The starting design is an 85-residue helical minibinder that rests its second and third helices against a bacterial winged helix-turn-helix domain-containing protein.

Target: MINRDIGATAGEVWHFLEANGETSWRQVEKRVNRPQRLVGMGIGWLAREDKVQVREEAGVYYVALKK

Starting design: MSEEERAAREVLSALRRGDDDSFEALFELSDRYLPKSDADLFFFFLGYFAGQELVRRGERRPGEGSPEVSDEEIAARIAELLRRS

A model of the two together, with the target as the first chain:
């Protein structure tokens, strides 16, 4: 059950990033309609699949799809 | 074994089981011990390694994703995160 919820959340994060471009981690958490911990796990899931990159600038983390 | 390394081994065991109850215990560990910024990284690791575990079980096809991380390296990364808190 939890693994399917993580995978589903990863798909929603992917779609959000496709539509909005690079977005801060906190904004992804706010804009994707899932609990914050699932959003974080969804980002990790996408990173494992090498589909996202995460960068830090001035203490802020940004998430983007790899293209 | 340090408390952080012991907790990291419990995280690894929960990831291997992958069931709802095991993950709920991990969420409670995060709520009890981690500030918000470290919790985000912790959940990132949980999602990353949950995906890896499914590949190991043959429940997901191996892809062109990131290289597999050994159990020892997973435990070390989790233990380091817990020590920083």
């Amino acid at each position: 059950m939890i693994n399917r919820d993580i995978g589903a959340t990863a798909g929603e994060v992917w779609h959000f990033l496709e539509a909005n471009g690079e977005t801060s981690w906190r904004q992804v958490e706010k804009r994707v309609n899932r609990p914050q911990r699932l959003v974080g796990m969804g980002i990790g899931w996408l990173a494992r699949e090498d589909k996202v990159q995460v960068r830090e600038e001035a203490g802020v983390y940004y998430v983007a799809l790899k293209k | 074994m340090s408390e952080e390394e012991r907790a990291a081994r419990e995280v690894l065991s929960a990831l291997r089981r992958g069931d709802d109850d095991s993950f709920e215990a991990l969420f409670e560990l995060s709520d009890r011990y981690l500030p918000k910024s470290d919790a985000d990284l912790f959940f990132f690791f949980l999602g990353y390694f949950a995906g890896q575990e499914l590949v190991r079980r043959g429940e997901r096809r191996p892809g062109e994703g990131s290289p597999e991380v050994s159990d020892e390296e997973i435990a070390a990364r989790i233990a380091e995160l817990l020590r920083r808190s």

The binder's F23, F27, F43 and L46 gather around target M41, while its F44 and Y48 cover target G44 and A47. Binder D20 meets the target's N-terminus, and a binder loop runs past target R48. All structures here are predicted, and the binding outcomes are computed from them rather than measured.

Binder F44 lies against target W25, I43, G44 and A47. What does F44→Y do?

Result: Predicted affinity is essentially unchanged, and F44 stays. Tyrosine reaches the same residues, suggesting that the ring does the work and the hydroxyl adds little.

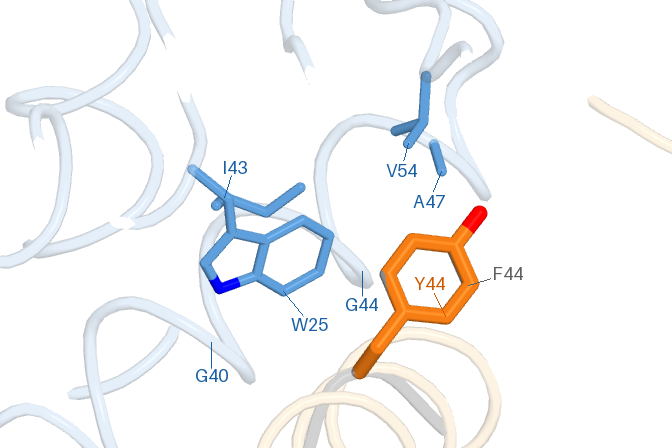
F44→Y, with the old side chain gray, the new one orange, and target residues including W25, I43 and A47 blue. In every panel, a dashed line is a polar contact in that particular model; some don't hold up in repeat predictions, and the text doesn't count them.

Binder D20 touches target M1 and hydrogen-bonds to the backbone of target I2. How does D20→F fare?

Result: This mutant is expected to be a far weaker binder. It cannot be placed reliably on the target, so its contacts are unknown, but phenylalanine's side chain cannot supply that hydrogen bond.

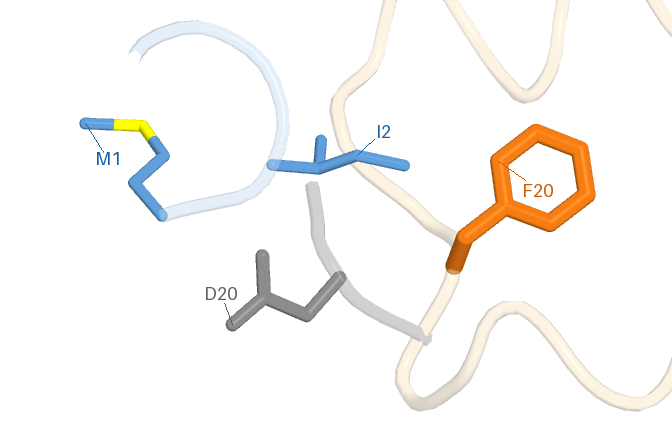
D20→F beside target M1 and I2.

Binder G51, in helix 3, grazes target W45, and loop residue S66 hydrogen-bonds through its backbone to target R48. What about G51→S with S66→A?

Result: Predicted affinity is higher, making this the best design so far. S51 settles against target W45 and R48, while A66 keeps the backbone bonds. Serine may fill a gap, though neither substitution is tested alone.

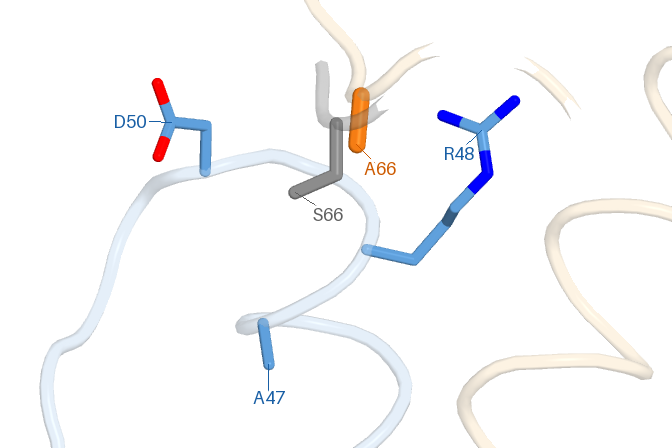
S66→A near target A47, R48 and D50.

Binder F43 covers target R37, G40 and M41. What happens with F43→D?

Result: The substitution is predicted to weaken binding. D43 forms a salt bridge with target R37, which also gains a hydrogen bond from binder S30, but D43 does not reach M41. The polar gains apparently cannot replace the ring's hydrophobic contact.

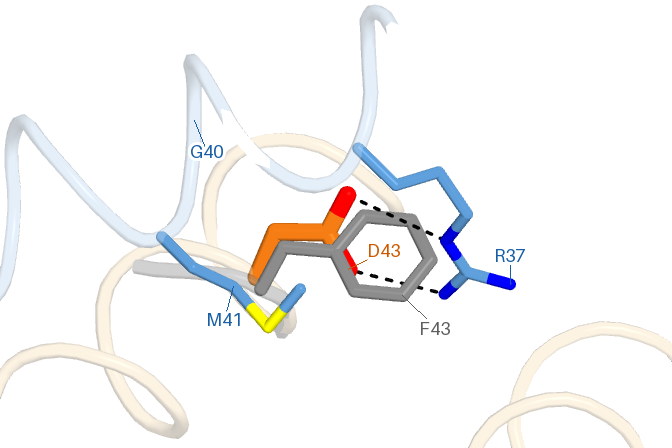
F43→D facing target R37, G40 and M41.

Binder E24, in helix 2, brushes target R37, while loop residue P67 has no lasting contact. What comes of E24→R with P67→R?

Result: Predicted affinity is lower. R24 finds no steady partner, and R67 only skims target R48. Binder A66 loses its bond to that arginine's backbone and binder F23 leaves target M41. Removing proline may loosen the loop.

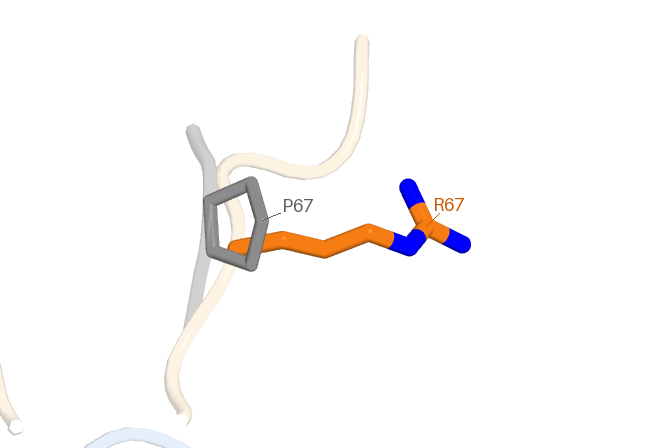
P67→R, with no target residue close enough to show.

Suppose F43→D, at the ring covering target R37, G40 and M41, is paired with P67→R, at the unengaged loop proline?

Result: A weaker binder is expected. Binder D43 and D31 both form salt bridges with target R37, and R67 grazes target R48. Position 43 again loses target M41, a likely cost given how F43→D fares alone.

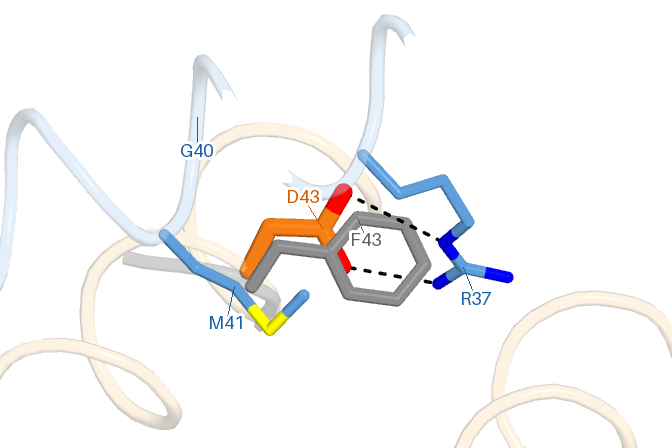
F43→D in the double mutant, with target R37, G40 and M41.

In helix 3, binder K36 forms a salt bridge with target E29 beside the like-charged R26, and binder Q52 lightly touches target R48. How do K36→E and Q52→Y play out?

Result: Predicted affinity is far lower. E36 only brushes target R26 and Q36. Y52 leans on target R48, whose hydrogen bonds to binder A66 disappear. The lost salt bridge and the disturbed loop could both contribute.

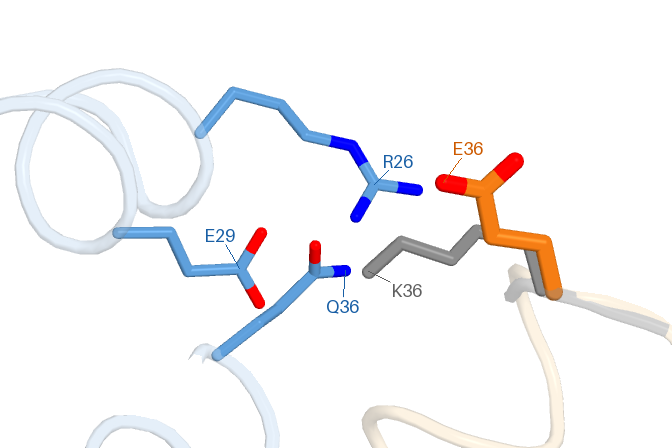
K36→E among target R26, E29 and Q36.

Binder E24 makes only glancing contact with target R37. What does E24→W change?

Result: It is predicted to weaken binding. Tryptophan engages R37 no more closely, and binder L54 loses target N3, despite gains around target W45 and R48. Both mutants at position 24 remove a negative charge, which may be useful near R37.

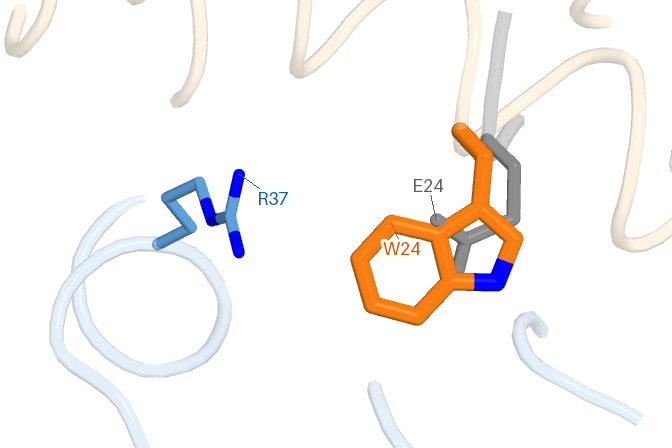
E24→W next to target R37.

Binder F44 spans target W25, I43, G44 and A47, and loop residue G65 skims target R48 and E49. What follows from F44→L with G65→R?

Result: This mutant has lower predicted affinity. L44 keeps W25 and G44 but loses I43 and A47, so leucine seems too small for a patch that phenylalanine and tyrosine both cover. R65 contacts target E49 but brings positive charge close to target R48.

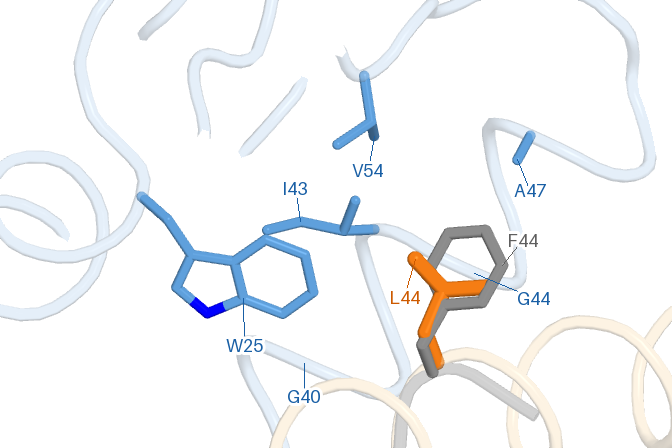
F44→L over target residues including W25, I43, G44 and A47.

Binder Q52 just reaches target R48, and loop residue G63 has no regular partner. What is the effect of Q52→K with G63→V?

Result: The pair is predicted to strengthen binding and joins S51 and A66 in the best design so far. K52 lies along target R48 and V63 against target E49, although binder A66 loses its bond to R48's backbone. The added packing plausibly outweighs that loss, but neither substitution can take sole credit.

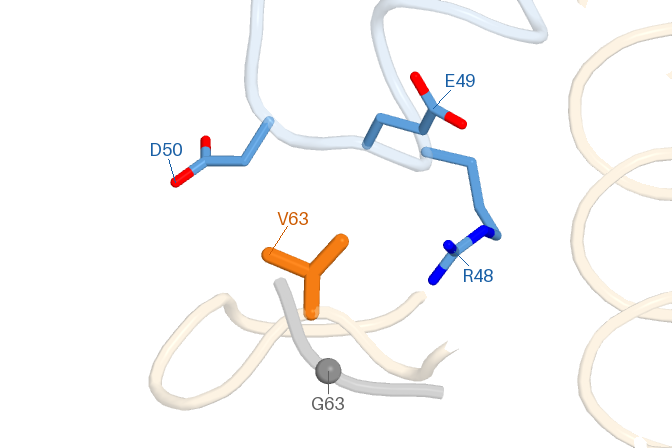
G63→V alongside target R48, E49 and D50.

Binder Y48 covers target G44, A47 and R48, and binder K52 also rests on R48. What about Y48→I with the reversal K52→Q?

Result: Predicted affinity is lower. I48 misses target A47, while Q52 keeps contact with R48 and hydrogen-bonds to it. Farther off, binder D20 loses its bond to target I2. Reduced coverage at position 48 may be part of the cost.

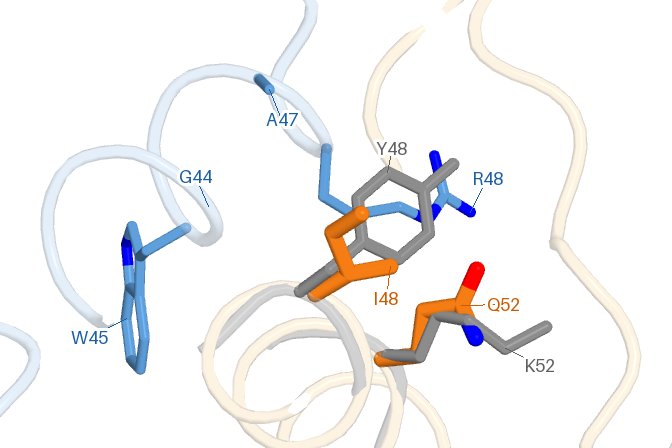
Y48→I and K52→Q with target G44, W45, A47 and R48.

Binder F43 sits on target R37, G40 and M41, and binder Y48 on target G44, A47 and R48. How does F43→E with Y48→W compare?

Result: The mutant is expected to be a weaker binder. E43 keeps its neighbors and forms a salt bridge with R37, but approaches the like-charged target E29. W48 loses target G44. As with aspartate, an acid seems a poor trade for F43, though tryptophan may share the blame.

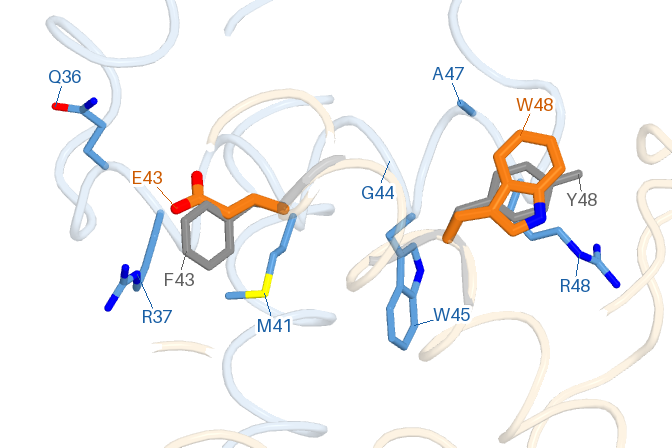
F43→E and Y48→W along target residues including R37, M41, G44 and R48.

Binder K52 lies along target R48. What does K52→W do?

Result: It is predicted to weaken binding greatly. W52 still contacts R48, but binder A50 parts from target W45 and contacts shift near the target's N-terminus. The contacts do not clearly explain so large a drop, though the earlier Y52 mutant also hints that bulky rings fit poorly here.

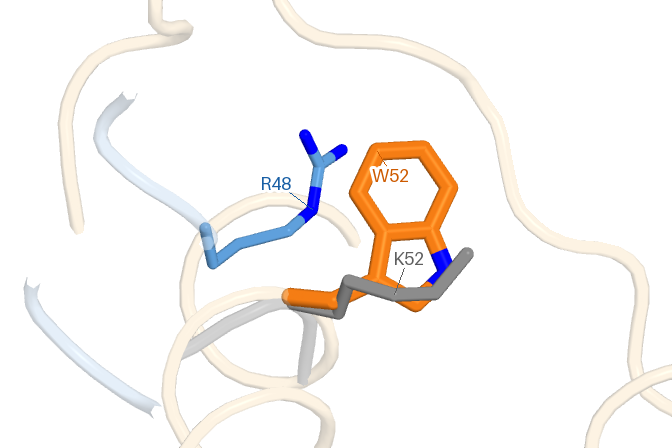
K52→W beside target R48.

Binder L41, in helix 3, has no consistent target contact, while V63 meets target E49. What happens with L41→F and V63→A?

Result: Predicted affinity is lower. F41 reaches target W25 and Y61, and A63 touches target R48 and E49. These added contacts leave the decline unexplained.

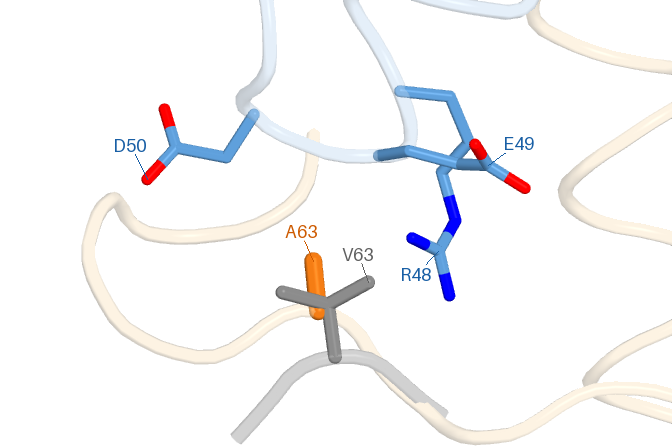
V63→A near target R48, E49 and D50.

Binder loop residue G18 grazes target N3, and binder F23 now nestles among target I2, N3 and I6. How do G18→A and F23→Y fare?

Result: Together they are predicted to weaken binding. A18's backbone and Y23 both hydrogen-bond to N3, while binder A66 loses contact with target D50. Burying a hydroxyl or restricting a flexible loop may cost more than those bonds return.

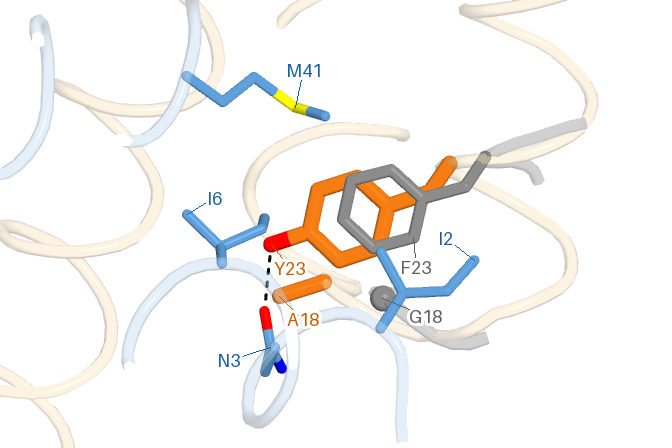
G18→A and F23→Y with target I2, N3, I6 and M41.

Binder L15, in helix 1, makes no sustained contact with the target. What comes of L15→V?

Result: Predicted affinity is higher, and this becomes the best design so far. V15 also stays off the interface, but binder F23 regains target M41 as some contacts with target I2 and N3 fall away. The effect is presumably indirect, perhaps through how the binder's helices settle together.

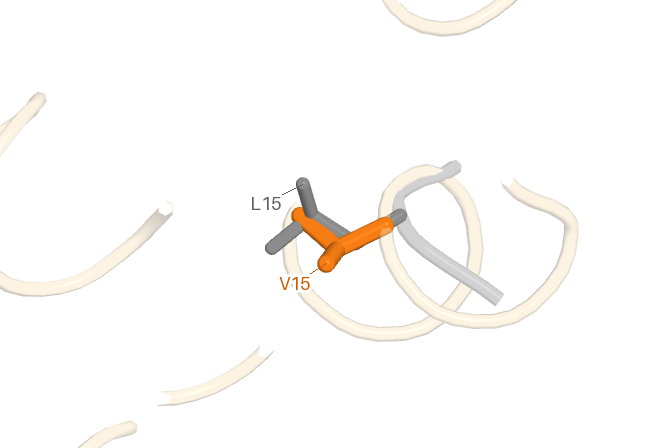
L15→V, with no target residue near enough to draw.

Binder D20 hydrogen-bonds to the backbone of target I2, and binder A66 touches target D50. What about D20→W with A66→R?

Result: A far weaker binder is expected. W20 touches I2 without the hydrogen bond, and binder F23 loses target I6 and M41. R66 forms a salt bridge with D50 but sits near the target's positive K66. Given D20→F, losing the aspartate is the likelier cause.

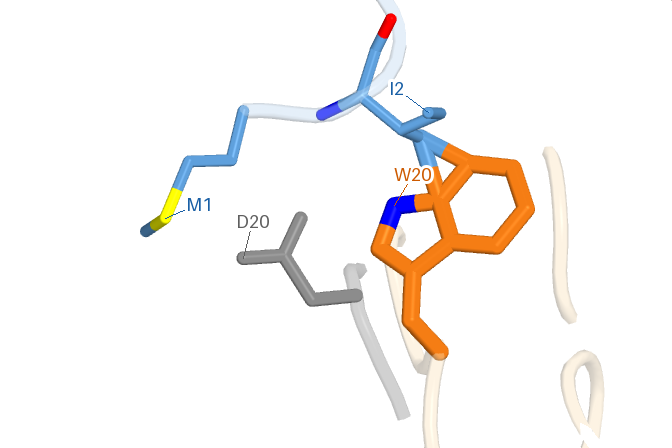
D20→W beside target M1 and I2.

The best design overall carries L15→V, G51→S, Q52→K, G63→V and S66→A, and its predicted affinity is far higher than the starting design's.

Final design: MSEEERAAREVLSAVRRGDDDSFEALFELSDRYLPKSDADLFFFFLGYFASKELVRRGERRPVEGAPEVSDEEIAARIAELLRRS

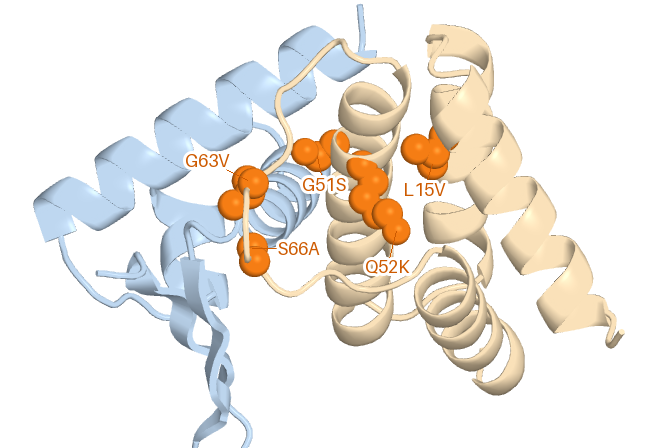
The final complex, with the target pale blue, the binder pale orange and the changed side chains as orange spheres.

For this target, the predictions favor an aromatic center: binder F23, F27 and F43, helped by L46, around target M41, with phenylalanine or tyrosine at 44 and tyrosine at 48 covering target G44 and A47. At the edges, they favor keeping binder D20 bonded to the backbone of target I2 and binder K36 paired with target E29. Around target W45, R48, E49 and D50, the preferred binder combination is a small S51, a flexible K52, and compact, nonpolar V63 and A66. Away from the interface, valine is preferred to leucine at 15.

The predictions argue against acids at binder position 43 and bulky rings at 20 or 52. Less firmly, they discourage shrinking the rings at 44 and 48, replacing E24, or adding arginine at 65 to 67. A new salt bridge or hydrogen bond appears to be a poor bargain here when it comes at the expense of the aromatic center.